Mutations in a minibinder against a Pseudomonas DUF2931 protein

The target is a DUF2931 domain-containing protein from Pseudomonas.

Target sequence: MTTYLQHLSFLASIACTSPGYRGRVEASELKPVRPGGNPFQPGEVLPNQTGWVTATDFPLSPQPFWFGCFRHADGSLGYEIRRWARHEAYHNYRLDLSQNSYVGLYAPGSEPLAHWWMGDVQFNGFTVEPGLHSRMHLLANRKKPLRAHTRRQVRDHWYCFLNAENGDVLEFTLDIQSVGEERR

Starting minibinder: MTKDELLAELEELKARLKALAAARGIKLPSDDADKYPPVPFPEPGSAIAVLYHDAVRIMGRLRPVSDDDEEEEADLMRRGEAIARQIRRVLREQ

Here is the predicted structure of the unmutated complex.
Amino acid sequence: MTTYLQHLSFLASIACTSPGYRGRVEASELKPVRPGGNPFQPGEVLPNQTGWVTATDFPLSPQPFWFGCFRHADGSLGYEIRRWARHEAYHNYRLDLSQNSYVGLYAPGSEPLAHWWMGDVQFNGFTVEPGLHSRMHLLANRKKPLRAHTRRQVRDHWYCFLNAENGDVLEFTLDIQSVGEERR
Amino acid sequence: MTKDELLAELEELKARLKALAAARGIKLPSDDADKYPPVPFPEPGSAIAVLYHDAVRIMGRLRPVSDDDEEEEADLMRRGEAIARQIRRVLREQ
């Protein structure tokens, strides 16, 4: 049914560049640290890995993802996306959709329910090479762009869950770090 | 097979997996754990838990899909059938 194309597969971090949602795609929610945990530095924020994929302005190190390219029967190129975070929870877990279409990290042995198409008109001219690739959309199953709504404020930072049904369509920039990566 | 027929089979298979998990002391995630905004998403502890979660997830995706979106429905039906086959295999091996 599909053919894996290693030479078009890559590692990249993902920035969200939409107005109002400028930040990075990460595998972390945010939680406040209250004085009970550190009475001398109240009001701090910590990342909290819950298995959901978010966009956030919290200054995390950019999270690499592996983008595995597959040619589908109709000739189109769809991607499997996995979190690349050796020695951390959710390493090698697939970005996939929950039962109500929010983006989570799902175990490698689970059934994939979404593959990812990138771009629109600009994606058709997209060359897979290291560096920044702006004005990208991520489309679940060819048709459903990733969206966001309801930024959740945690002190001086925000995060939001990503989904394929509700809210504003998000624009991304990919920072491709390396090409031809074998992660499957 | 129709969407309704597959959903009915998945519901029955899900119940049988739940009974098998209980008999073996395997804890399963809540059916609500895979909803926004969620409780923390659990790490799967076994193949039975992964299959149970796959069934919960596919049923939640398939049930509301529009008949007008033939490509999405066909994809979800294909994946739901694959999950059903995997569950049937696990249940037979018991």

All structures and changes in binding described here are predictions, not measurements.

1. K35N and R57M make predicted affinity much lower than that of the starting design, which serves as the reference. Binder R57, on helix 2, forms a salt bridge with target D96, hydrogen-bonds to the backbone of L97 and E111, and lies against Y106 and L113. Binder K35, in a loop, rests on target Q99. The mutant cannot be placed reliably, plausibly because methionine offers arginine's nonpolar reach without its charged, hydrogen-bonding tip.

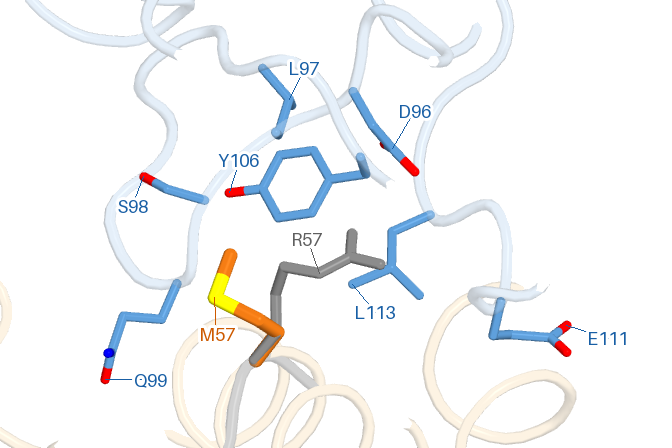
R57M overlaid on the reference pose, with the old side chain gray, the new one orange and target residues, including D96, L97 and Y106, blue. Here and below, any dashes link polar atoms that lie close in one sampled model; some don't hold up in repeat predictions, and the text doesn't count them.

2. With R57V and A82E, the modelled interaction gets much weaker. No dependable binding mode emerges. Valine cannot reproduce the salt bridge to target D96, while binder A82, on helix 3, only grazes target E111, which a glutamate might repel. Either mutation could be responsible.

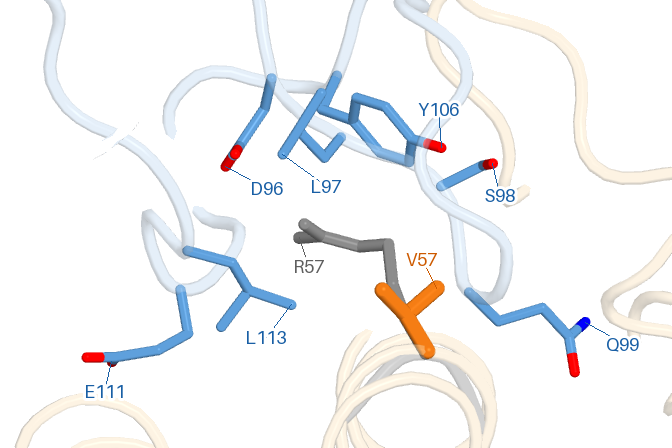
R57V superimposed on the reference pose beside target D96, Y106 and E111.

3. P37V and Q86E are expected to reduce affinity. Binder P37 makes only glancing contact with target R152, but its ring may hold the loop in shape. Binder Q86 hydrogen-bonds to target E111, so glutamate would bring like charges together. Both explanations are inferences, since the mutant's placement is uncertain.

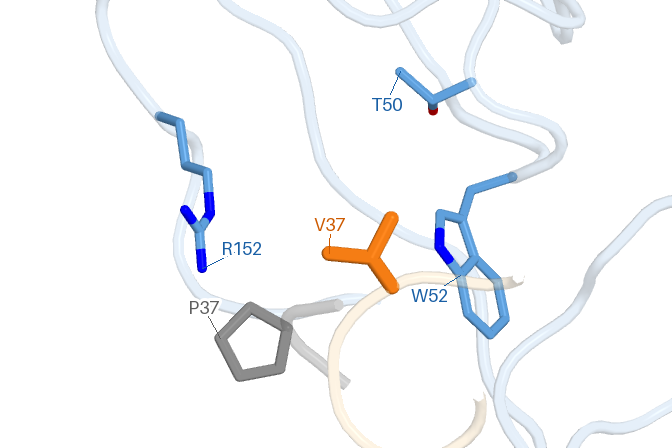
P37V overlaid on the reference pose near target T50, W52 and R152.

4. K35E and Y36D lower predicted affinity sharply. In the reference, binder K35 touches target Q99, while binder Y36 lies against target Y102 and F161 and hydrogen-bonds to R152. The mutant finds no well-defined position. Losing the aromatic ring, or adding negative charge next to binder D34, may unsettle the loop.

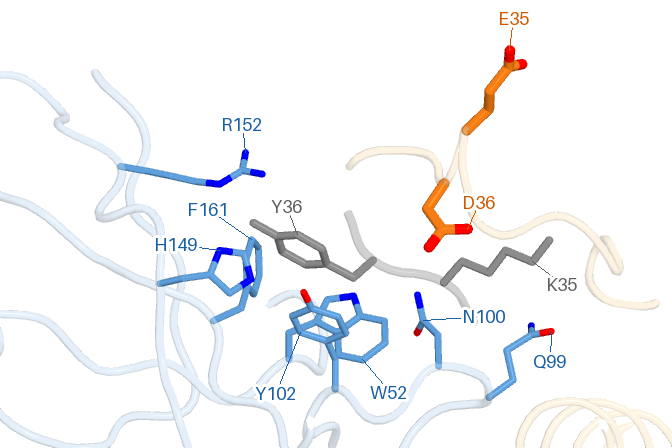
Y36D and K35E overlaid on the reference pose with target Q99, Y102, R152 and F161.

5. Combining D34E with R57N greatly weakens the modelled interaction. Binder D34 sits against target S98 and hydrogen-bonds to Y106 and the Q99 backbone, a geometry that an extra methylene could spoil. Asparagine at binder position 57 is polar but neutral, and probably too short to replace arginine opposite target D96. The new contacts cannot be assigned with confidence.

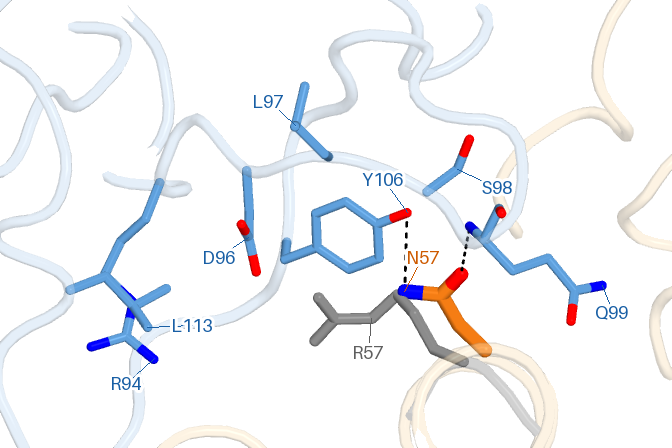
R57N with target R94, D96, L97 and Y106.

6. For Y36L with P38L, predicted affinity is far lower. Leucine lacks the ring and hydroxyl that binder Y36 presents to target Y102, F161 and R152. Binder P38 only brushes target W52, so its replacement may matter more for loop conformation. No reliable complex is available to separate these effects.

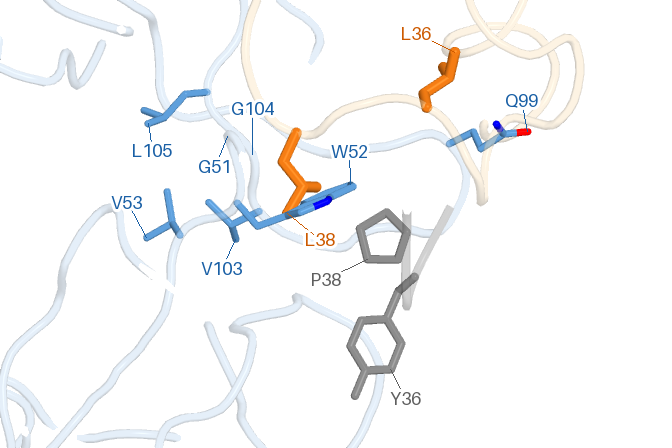
Y36L and P38L superimposed on the reference pose near target G51, W52 and G104.

7. E43A and R57L are expected to reduce affinity greatly. Alanine cannot keep the hydrogen bond from binder E43 to target Y93. Leucine might suit target Y106 and L113 but offers nothing to D96. The binder's position is again unresolved, suggesting that nonpolar bulk is not enough at position 57.

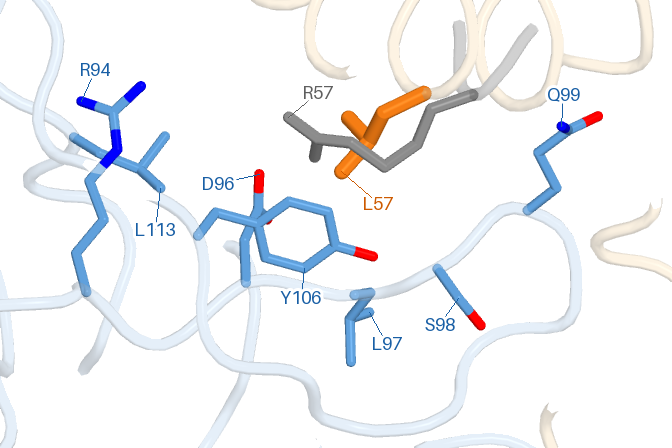
R57L among target D96, Y106 and L113.

8. With V39N and F41L, the modelled interaction gets much stronger, and this design becomes the reference. Binder F41 has no persistent target contact, whereas L41 nestles against target G51, W52, G104 and Y106 and forms a backbone-to-backbone hydrogen bond with T50. Where binder V39 only skims target W52, N39 hydrogen-bonds to it through its own backbone. Neighbouring contacts shift too: binder P37 settles against target W52 and Y102, the binder K35 backbone bonds to target N100, and binder Y36 leaves target Y102, R152 and F161. Leucine may fit where the larger phenylalanine cannot, and asparagine may favor a different loop shape, but their contributions are not separated.

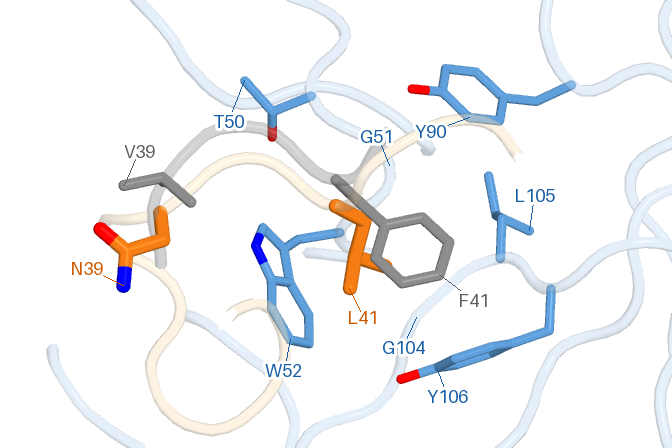
F41L and V39N with target T50, G51, W52, G104 and Y106.

9. R57G and D75T leave predicted affinity far below that of the new reference. Glycine removes the whole side chain that engages target D96, Y106 and L113, and may also loosen helix 2. Binder D75 scarcely reaches target N141, so R57G seems the likelier cause, although the mutant yields no trustworthy complex.

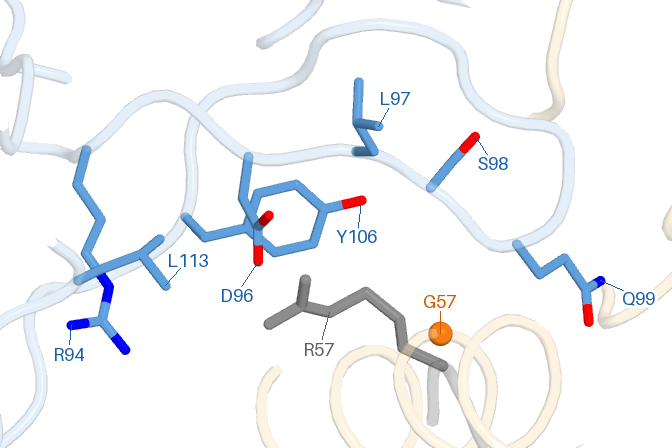
R57G opposite target D96, L97, Y106 and L113.

10. P37R and R79Y make the modelled interaction far weaker. In the reference, binder P37 lies among target W52, Y102 and F161, an aromatic patch that seems better suited to a compact ring than to a long, charged chain. Binder R79 rests on target P112 and L113 and hydrogen-bonds to the P112 backbone, which tyrosine may not manage. Where the new side chains would sit is uncertain.

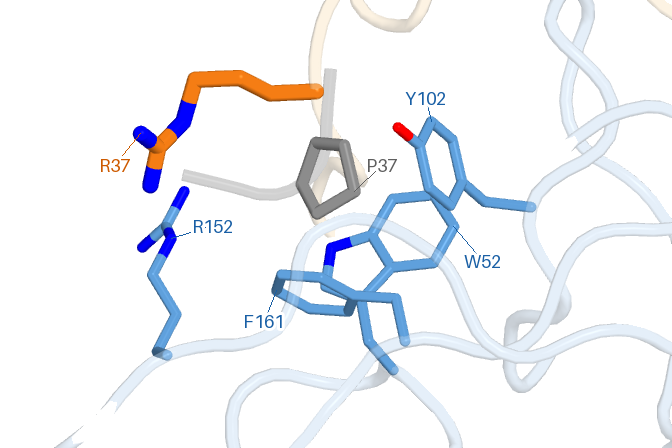
P37R with target W52, Y102, R152 and F161.

11. D31W with K35R is expected to reduce affinity substantially. The backbone of binder D31 hydrogen-bonds to target Q99, which W31 hardly touches. Binder K35 lies against target Q99 and N100 and bonds to N100 through its backbone, whereas R35 merely brushes N100 and Y102. Binder D34 also loses its hold on target S98 and a hydrogen bond to Q99. The loop appears to shift, and new contacts from binder Y36 to target Y102, H149 and T150 do not compensate.

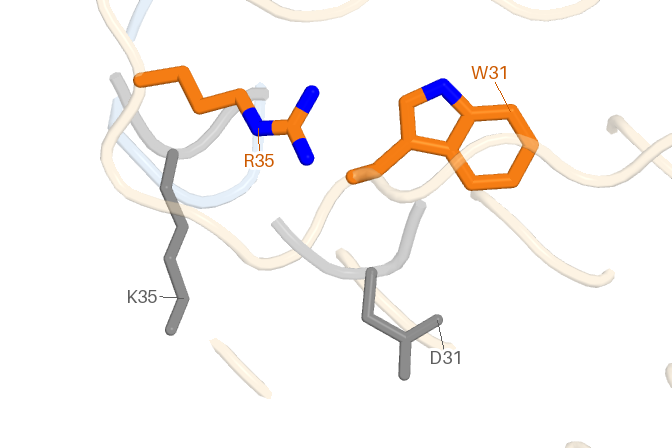
K35R and D31W, with the old binder overlaid on the new pose and no target residue near enough to draw.

12. Predicted affinity falls steeply with R57K and R61D. Lysine keeps the positive charge facing target D96 but lacks arginine's flat array of hydrogen-bond donors. Binder R61 lies along target L97 and Q99 and hydrogen-bonds to S101, probably beyond the reach of aspartate. With both changed and no settled binding mode, whether lysine alone would serve stays open.

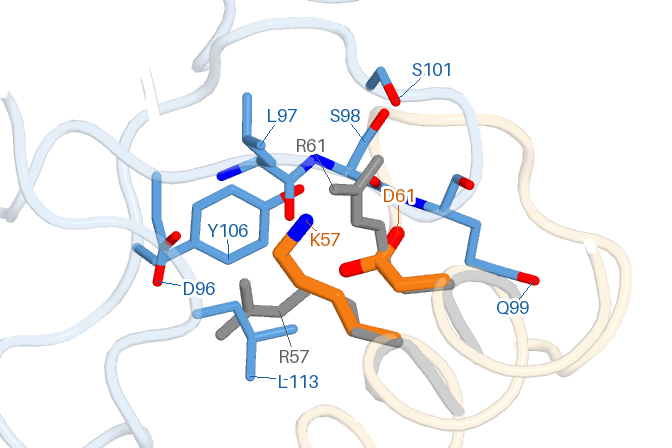
R57K and R61D overlaid on the reference pose with target D96, L97, Q99 and S101.

13. V56S and R57Y give a much weaker modelled interaction. Binder V56 has only marginal contact with target Q99, though serine could make its helix less stable. Tyrosine at binder position 57 cannot form a salt bridge with target D96, and its ring may crowd the site. The complex is too uncertain to confirm either idea.

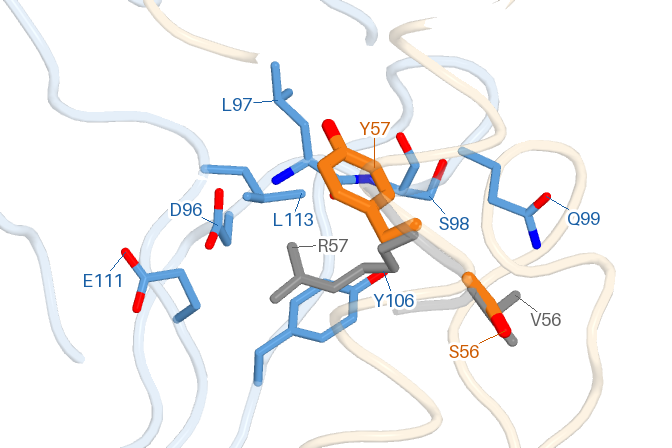
R57Y and V56S superimposed on the reference pose near target D96, Q99 and Y106.

14. R61E and I83P bring a large drop in predicted affinity. Binder R61 is near target K144, so reversing its charge might seem helpful, but it puts the contacts with target L97, Q99 and S101 at risk. Binder I83 leans on target E111, and proline there probably distorts helix 3. That alone could explain why the mutant has no clear placement.

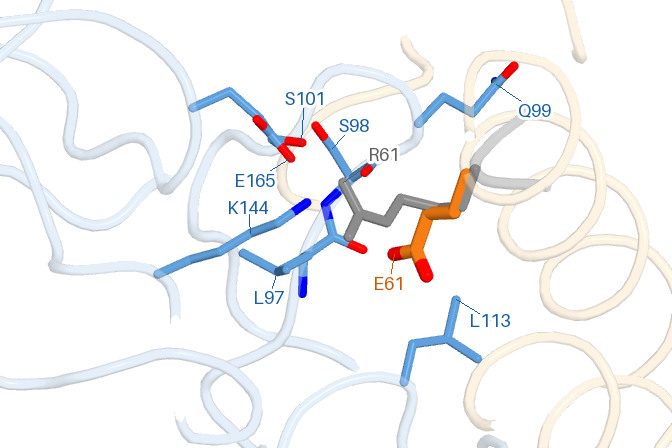
R61E overlaid on the reference pose with target L97, Q99, S101 and K144.

15. I48L and I87V are expected to enhance affinity, and both are carried into the reference. Neither binder position, 48 on helix 2 or 87 on helix 3, makes lasting contact with the target before or after mutation. The contacts therefore do not explain the gain; altered packing within the binder is one possibility.

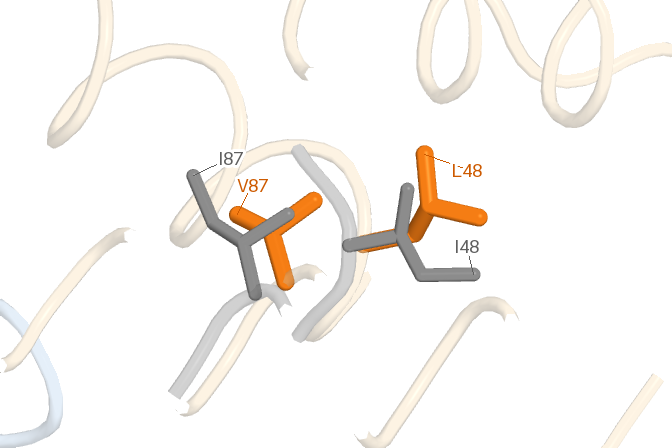
I48L and I87V, with no target residue close enough to show.

16. With K35A and E43A, the modelled interaction gets weaker. Binder A35 only grazes target N100 and Y102, losing lysine's contacts with Q99 and N100, including the backbone hydrogen bond. Binder A43 gives up glutamate's contact with target Y90. Binder D34 also loses its bond to the target Q99 backbone, and binder R61 parts from target L97, although binder P44 now meets target Y93. The longer side chains may help to seat the loop.

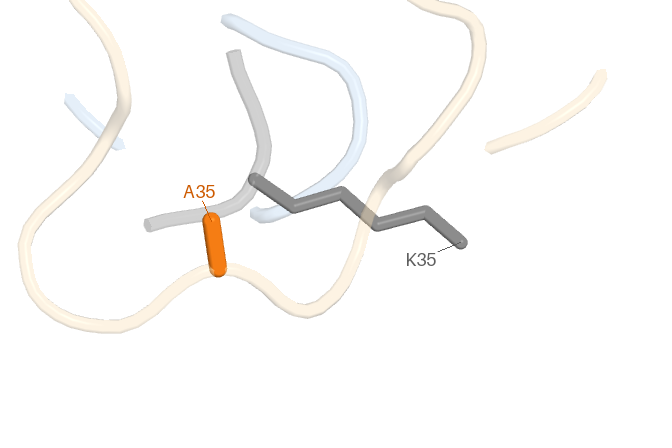
K35A, with the old binder superimposed on the new pose and no target residue within drawing range.

17. Predicted affinity is much lower for L41I with R61T. Isoleucine branches closer to the backbone than leucine, which could disturb the fit of binder residue 41 against target W52 and Y106 and its backbone pairing with T50. Threonine is probably too short to keep the hydrogen bonds from binder R61 to target S101 and the S98 backbone. The mutant's position is poorly defined, and either change may contribute.

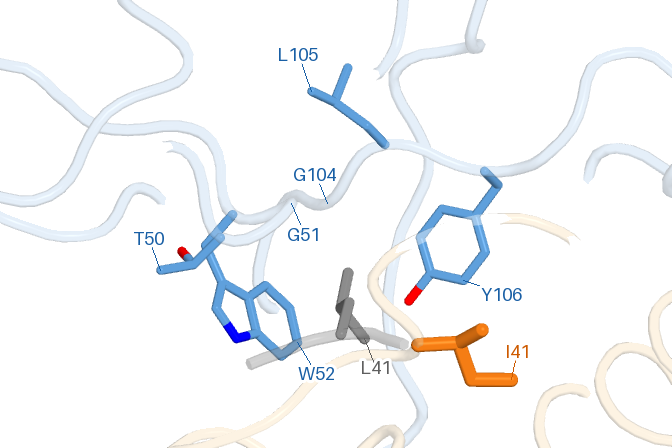
L41I with target T50, W52, G104 and Y106.

18. K35H and P37R weaken the modelled interaction severely. The backbone of binder residue 35 now bonds to target Y102 and H149 instead of N100. Binder R37 loses proline's fit against target W52, Y102 and F161, bonds through its backbone to N100 and Y102, and brings its positive charge near target R152. Binder D34 lets go of target S98 and the Q99 backbone. New backbone bonds, from binder D34 to target N100 and from binder Y36 to target T150 and R152, apparently cannot replace the earlier arrangement.

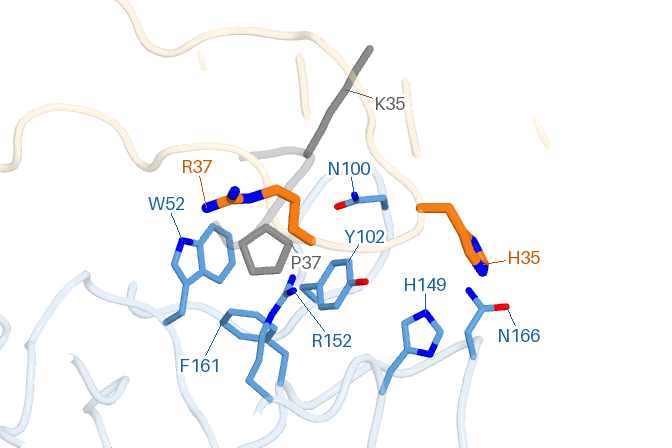
P37R and K35H with target W52, N100, Y102, H149 and R152.

The best design overall is design 15, which carries V39N, F41L, I48L and I87V and has far higher predicted affinity than the starting minibinder.

Final sequence: MTKDELLAELEELKARLKALAAARGIKLPSDDADKYPPNPLPEPGSALAVLYHDAVRIMGRLRPVSDDDEEEEADLMRRGEAIARQVRRVLREQ

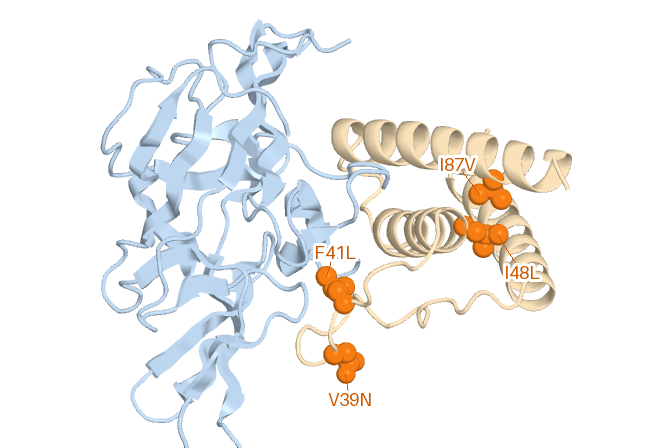
The whole final complex, with the target pale blue, the binder pale orange and the side chains that differ from the start as orange spheres.

The predictions favor a binder that combines a closely fitted loop with long polar side chains on its helices. In the loop, they favor compact, nonpolar residues: P37 against target W52, Y102 and F161, and L41 against target G51, W52, G104 and Y106, accompanied by N39 and by backbone hydrogen bonds to target T50 and W52. Binder D34 supplies a short hydrogen-bond acceptor and K35 a long, slender chain along target S98 to N100.

On the helices, the favored design keeps arginine at 57 for target D96 and the L97 backbone, and at 61 for the target stretch from L97 to S101. Binder R79 pairs with target E111, while binder E71 and E72, never varied, pair with target K143 and K144. Away from the interface, binder L48 and V87 are favored as a pair.

The predictions argue against replacing binder R57, R61, P37 or K35, and especially against arginine at 37, near target R152. Isoleucine at binder position 41 and proline within helix 3 also warrant caution. Because every design changes two residues at once, these preferences are inferences, best supported at position 57, where chemically diverse replacements all accompany a large loss of predicted affinity.